Interviewer: The target is a bacterial protein with an Activator of Hsp90 ATPase homologue 1/2-like C-terminal domain. Its sequence is: MSGGKTNVELKSDREVIVTRDFAAPARLVWEAMSKPEYVRRWYGLKILDCTVCEIDHRVGGKWRFVLRAPDGSEHAFSGEYREIDAQRRVVYTENYEPLGPGHEIVVTATFEERDGYTRLTSHLLYKSQADRDGHLQSGMEAGANESHDRLAELLATLT

The starting design is an 85-residue minibinder: DEKIRKQQAWIMEKLSDPEKLERALKQLPEEQREKVRKFIEELLASGLSNEERGERLVQFLINEQGKIDPDEPPLVIKIVLALYQ

This is the structural model for those sequences.
Amino acid sequence: MSGGKTNVELKSDREVIVTRDFAAPARLVWEAMSKPEYVRRWYGLKILDCTVCEIDHRVGGKWRFVLRAPDGSEHAFSGEYREIDAQRRVVYTENYEPLGPGHEIVVTATFEERDGYTRLTSHLLYKSQADRDGHLQSGMEAGANESHDRLAELLATLT
Amino acid sequence: DEKIRKQQAWIMEKLSDPEKLERALKQLPEEQREKVRKFIEELLASGLSNEERGERLVQFLINEQGKIDPDEPPLVIKIVLALYQ
Repeated sequence: MSGGKTNVELKSDREVIVTRDFAAPARLVWEAMSKPEYVRRWYGLKILDCTVCEIDHRVGGKWRFVLRAPDGSEHAFSGEYREIDAQRRVVYTENYEPLGPGHEIVVTATFEERDGYTRLTSHLLYKSQADRDGHLQSGMEAGANESHDRLAELLATLT
Repeated sequence: DEKIRKQQAWIMEKLSDPEKLERALKQLPEEQREKVRKFIEELLASGLSNEERGERLVQFLINEQGKIDPDEPPLVIKIVLALYQ
């Protein structure tokens, strides 16, 4: 069922473009990415334990997700919404808290609907090439693909 | 706790597949690969449950993490991500 493929393109030394098509209208993809009760069901690798999923979905609102790994370590991600154009576009910041300040990623996600499918395009802007390279080396492509597969599975239950 | 034990058992279940074992080992620093391979192979040959094997593997990897470059990403996470590829 979740047979789609996530594409990762290195647009520049500080930019990555992540694209995935979902068999769902933009309204549902948007909703699944905006509400914590949905996000906790698809965000991250399935084996990780989501212990925190908080979203204040408004400009200036903050979000925070914590995933617990098999060694007991907690991997906290957090950020702030900068732009919200419902069902079309959202801009937010993302921090991996263990890295500390100075490594913020700006994510611009766009939703383009055609014929019952939605193309989710995520533009990731890093502060440096070193940050981009480190994110790629951490396995972000495999993580994004697994998360998107889980999102596709969730969306199938909603349509 | 029980969720951690299940996560650890899952790792060992997946590593019993030779293709997945090789994929996971390739993600580790080259100098660590044979040491980790031997430890995993000993666990797989033991009479231990996958929960017991997983607990020992994770502890072994935590100990090994302290012996390498502190900037090296967590070995446990590298293995987990490789098992999803």

How does it sit on the target?

Designer: The structures and outcomes here all come from computation, not from measurement. Binder helices 1 and 5, with help from helix 4, gather around two target loops, one carrying L45 and I47, the other P70 and D71. Much of the contact is nonpolar packing. The binder's Q7, Q8 and Y84 add hydrogen bonds to the target backbone, while its D1 and K3 form salt bridges with target R68 and D49, respectively.

Interviewer: Each round compares a substitution in the binder with the parent sequence, the best design so far. In helix 1, I11 rests against target P70. Does predicted binding get worse or better with I11T?

Designer: Far worse, most likely. The variant has no reliable placement on the target. Threonine is smaller and more polar, so it probably covers the proline ring poorly.

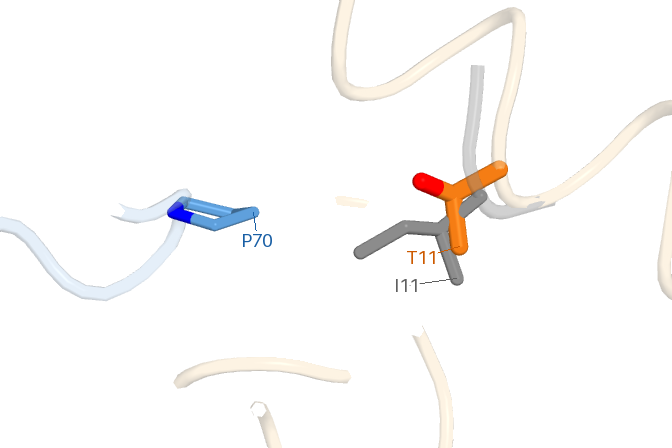
I11T laid onto the parent's pose, with the old side chain in gray, the new one in orange and target P70 in blue. The close-ups each come from a single predicted structure, whose polar contacts are dashed; the text counts only contacts that most of the models share.

Interviewer: In the same helix, Q8 hydrogen-bonds to the backbone of target P70. Is Q8W likely to make the binder stickier?

Designer: No, it is predicted to be less sticky. Tryptophan keeps that bond, but binder I4 shifts from target R68 to P70. The bulky ring may nudge the helix without adding useful packing of its own.

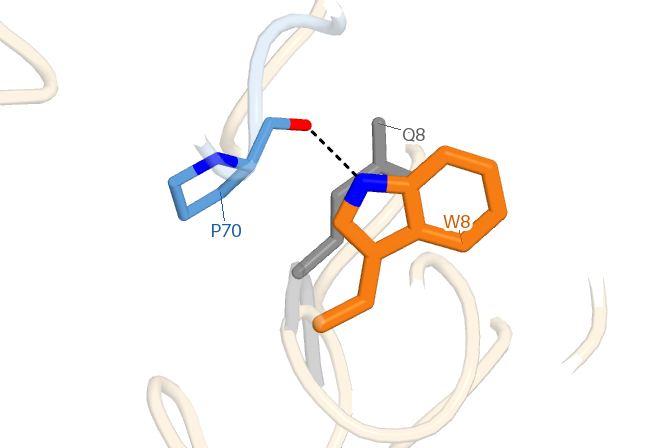
Q8W beside target P70.

Interviewer: Consider K38A, in helix 3, where the lysine makes no lasting contact with the target. Does it raise, lower or preserve binding?

Designer: It roughly preserves predicted binding. Alanine does not engage the target either, which probably explains the indifference. The parent sequence keeps K38.

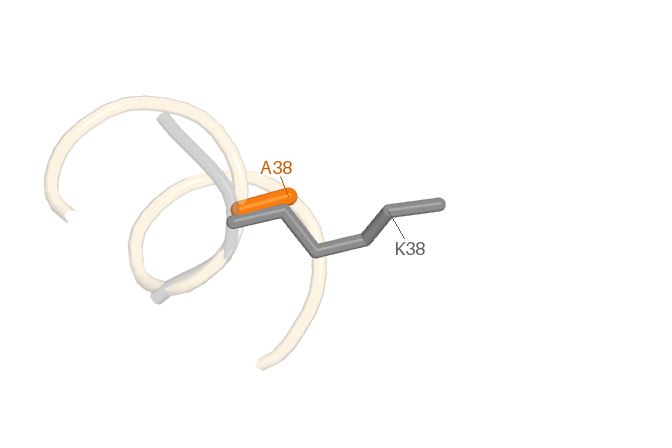
K38A, with no target residue near enough to be drawn.

Interviewer: V76, in helix 5, lies against target P70 and D71. Were the binder to carry V76A, how would it fare?

Designer: Likely far worse than the parent sequence, with no convincing bound arrangement predicted. Removing valine's methyl groups plausibly leaves a gap against that loop.

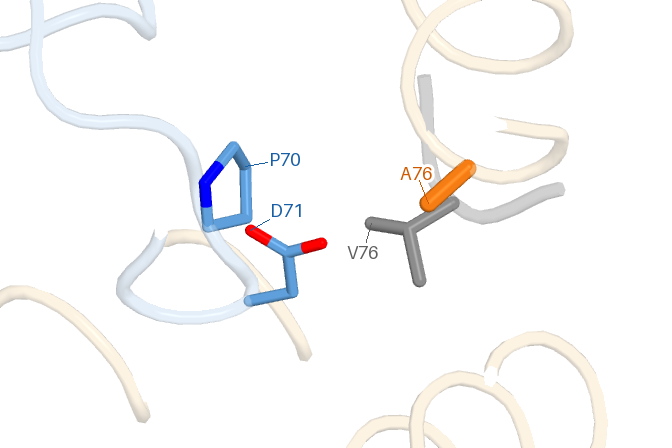
V76A with target P70 and D71.

Interviewer: Back in helix 1, Q7 hydrogen-bonds to the target backbone at I47 and R68 and packs against I47 and P70. Does modelled binding get worse or better with Q7N?

Designer: Worse, most likely. Asparagine keeps the interactions with I47 but loses R68 and P70, while binder I11 and V80 pick up contact with I47. One carbon shorter, it seems unable to span the two stretches of target chain.

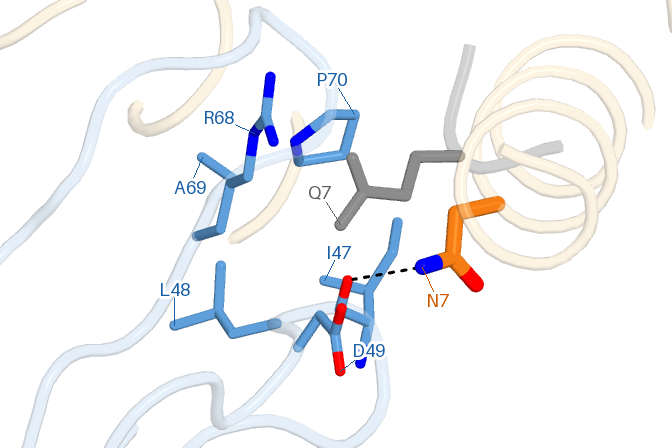
Q7N among target I47, R68, P70 and their neighbors.

Interviewer: L81, in helix 5, leans on target L45. Is L81V likely to make the binder stickier?

Designer: Yes, it is predicted to be stickier, and L81V joins the parent sequence. Valine meets target G139 instead of L45, and binder I4 loses its contact with target R68. A shorter side chain may let helix 5 settle more comfortably, though the contacts alone do not show why this trade helps.

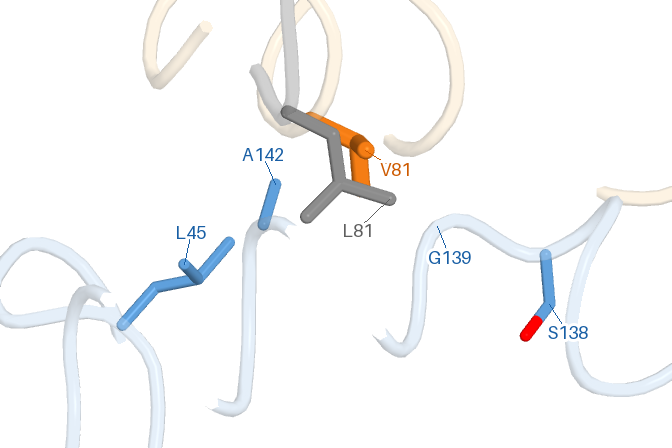
L81V with target L45, S138, G139 and A142.

Interviewer: Next door, binder V80 touches target P70. Consider V80G. Does it raise, lower or preserve binding?

Designer: It lowers predicted binding sharply, and the binder's position becomes uncertain. Glycine offers the proline no side chain and tends to loosen helices, so either effect could be responsible.

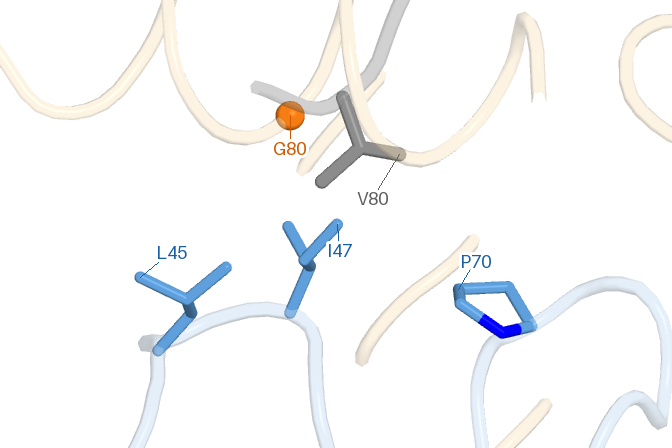
V80G with target L45, I47 and P70.

Interviewer: Further along helix 5, Y84 packs against target L45, I47 and E146 and hydrogen-bonds to the I47 backbone. How would a binder carrying Y84H fare?

Designer: Likely far worse than the parent sequence. No dependable complex emerges from the prediction. Histidine is aromatic too, but it is smaller and more polar, and probably can neither cover that largely nonpolar patch nor reach as far as the tyrosine hydroxyl.

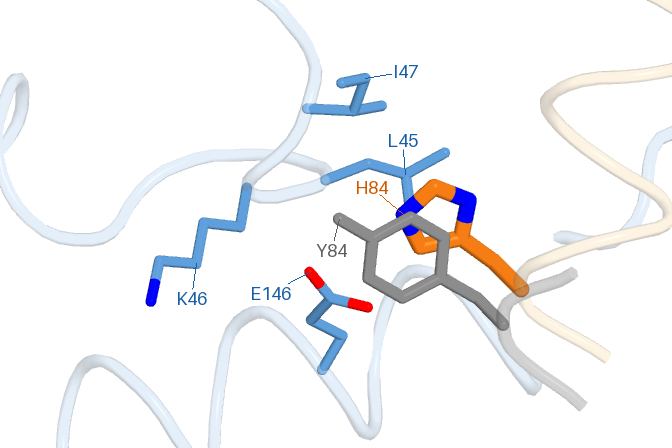
Y84H with target L45, K46, I47 and E146.

Interviewer: In the current parent sequence, I77 of helix 5 contacts target A69 and H75. Does predicted binding get worse or better with I77M?

Designer: Better, most likely, so I77M is carried forward alongside L81V. Methionine keeps A69 and exchanges H75 for target L48, and binder I4 regains target R68. The longer, flexible side chain appears to reach a hydrophobic partner that isoleucine misses.

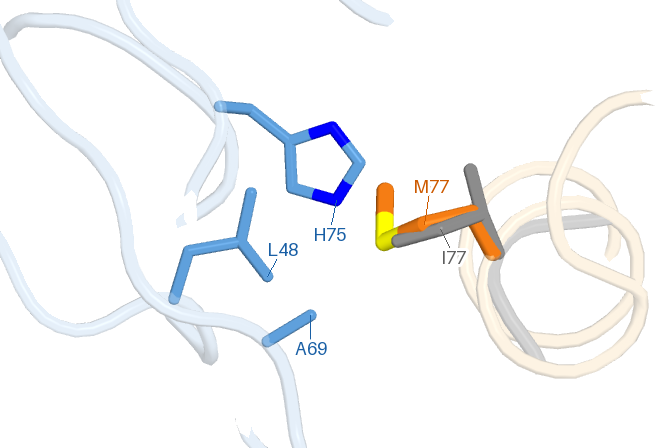
I77M with target L48, A69 and H75.

Interviewer: K3, early in helix 1, lies against target D49 and forms a salt bridge with it. Is K3R likely to make the binder stickier?

Designer: No, it is expected to be far less sticky. Yet arginine keeps both the packing and the salt bridge. Binder I4 loses target R68, but that also happens with the favorable L81V, so the contacts do not explain a drop this large.

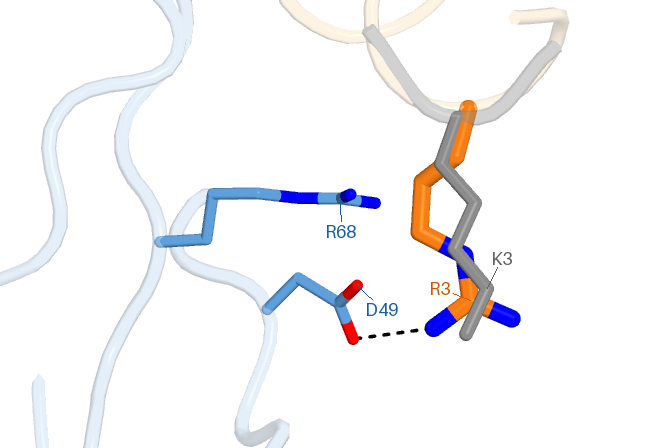
K3R with target D49 and R68.

Interviewer: Consider Q7Y, replacing the glutamine that links target I47 with R68 and P70. Does it raise, lower or preserve binding?

Designer: It lowers modelled binding a great deal. Tyrosine still packs against I47, but it bonds to the backbone of target K46 and gives up R68 and P70. Binder V76 and V80 also come away from P70, with V80 moving to I47, and binder I4 loses R68. The ring may be too bulky here, pushing the binder off the P70 loop.

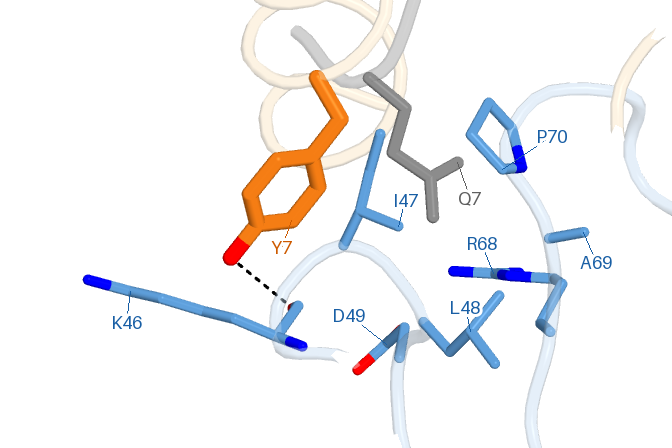
Q7Y among target K46, I47, R68, P70 and their neighbors.

Interviewer: Q85, at the binder's C-terminus, only grazes target A142. Were the binder to carry Q85S, how would it fare?

Designer: Likely on par with the parent sequence, which stays as it is. Serine has no persistent target contact in the prediction, suggesting that the glutamine's light touch contributes little.

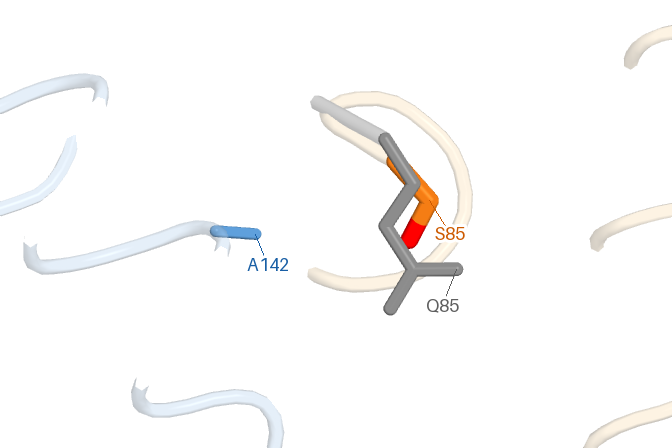
Q85S near target A142.

Interviewer: Return to binder K3 and its salt bridge with target D49. Does computed binding get worse or better with K3T?

Designer: Far worse, most likely, and the binder can no longer be placed with confidence. Threonine is short and uncharged, so it cannot form the bridge. Since arginine also fares badly, I infer that lysine's shape matters as well as its charge.

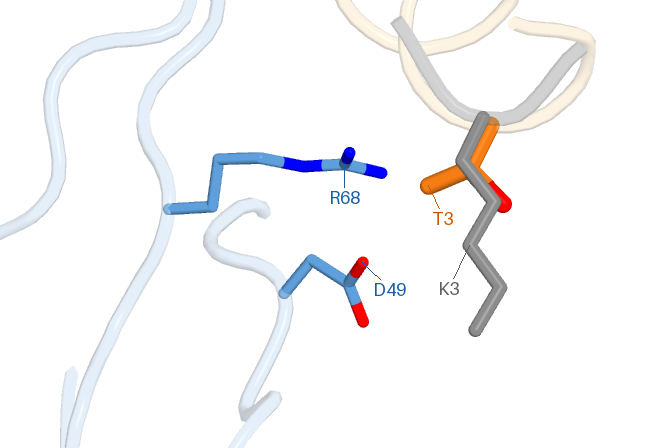
K3T laid onto the parent's pose, with target D49 and R68.

Interviewer: Binder Q7 still has its hydrogen bonds to target I47 and R68, and its packing against I47 and P70. Is Q7M likely to make the binder stickier?

Designer: Yes, stickier by prediction, and Q7M enters the parent sequence. The hydrogen bonds go, but methionine nestles against target I47, L48, R68, A69 and P70. It is unbranched and about as long as glutamine, so it probably fits the same space, with broader nonpolar packing more than repaying the lost bonds.

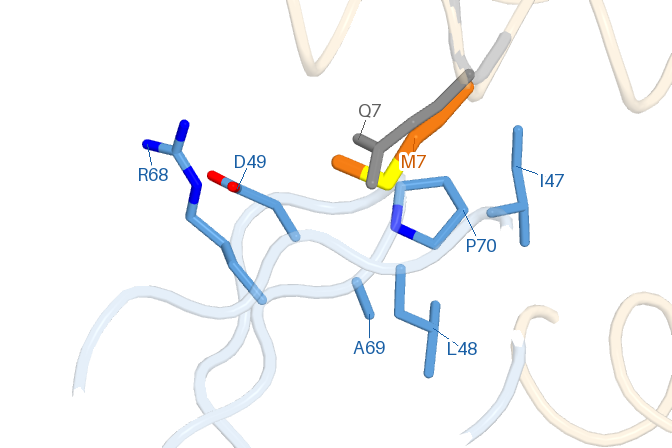
Q7M with target I47, L48, D49, R68, A69 and P70.

Interviewer: Consider M7I, replacing that methionine where it spans from target I47 and L48 across to R68, A69 and P70. Does it raise, lower or preserve binding?

Designer: It lowers predicted binding steeply, leaving no trustworthy pose. Isoleucine is also hydrophobic, but it is shorter and branches next to the backbone. Taken with asparagine and tyrosine, this suggests that the site needs a long, slender side chain.

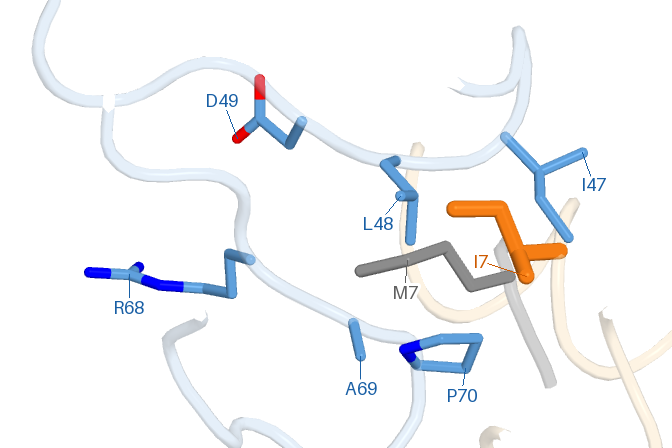
M7I with target I47, L48, D49, R68, A69 and P70.

Interviewer: Which design comes out best overall?

Designer: The one combining Q7M, I77M and L81V. It is predicted to bind far better than the starting design, with a confidently modelled interface. Its sequence is: DEKIRKMQAWIMEKLSDPEKLERALKQLPEEQREKVRKFIEELLASGLSNEERGERLVQFLINEQGKIDPDEPPLVMKIVVALYQ

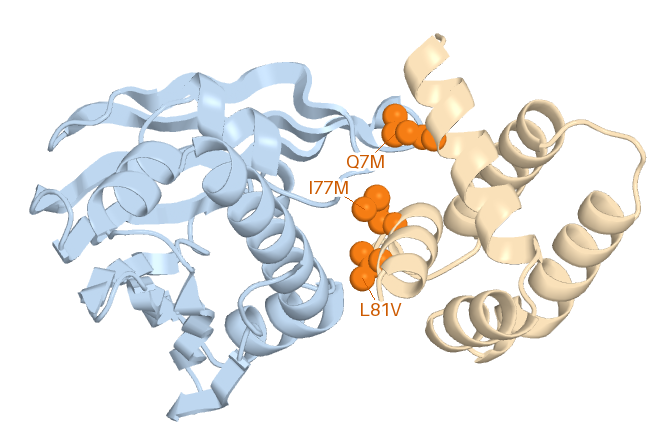
The whole final complex, with the target in pale blue, the binder in pale orange and the side chains that differ from the start as orange spheres.

Interviewer: So what does this target want from a binder?

Designer: The predictions favor close nonpolar packing around target I47 and P70. On the binder, that means methionine at position 7 to span both, I11, V76 and V80 around the proline, and tyrosine at 84 to cover L45 and I47 while bonding to the backbone. They also favor lysine at 3, opposite target D49. Binder D1, I4, W10, V58 and I62 make contacts too, but no substitution tests them.

Methionine at 77 and the compact valine at 81 are favored as well, although neither is among the final design's main contacts, so their benefit may be indirect. Positions 38 and 85 tolerate the substitutions tried.

The predictions argue against smaller or more polar side chains at 11, 76, 80 and 84, tryptophan at 8, and a short, branched or bulky residue at 7. They also discourage both arginine and threonine at 3. At positions 3 and 7, keeping the charge or the hydrophobicity is not enough, and the side chain apparently needs a suitable length and shape as well.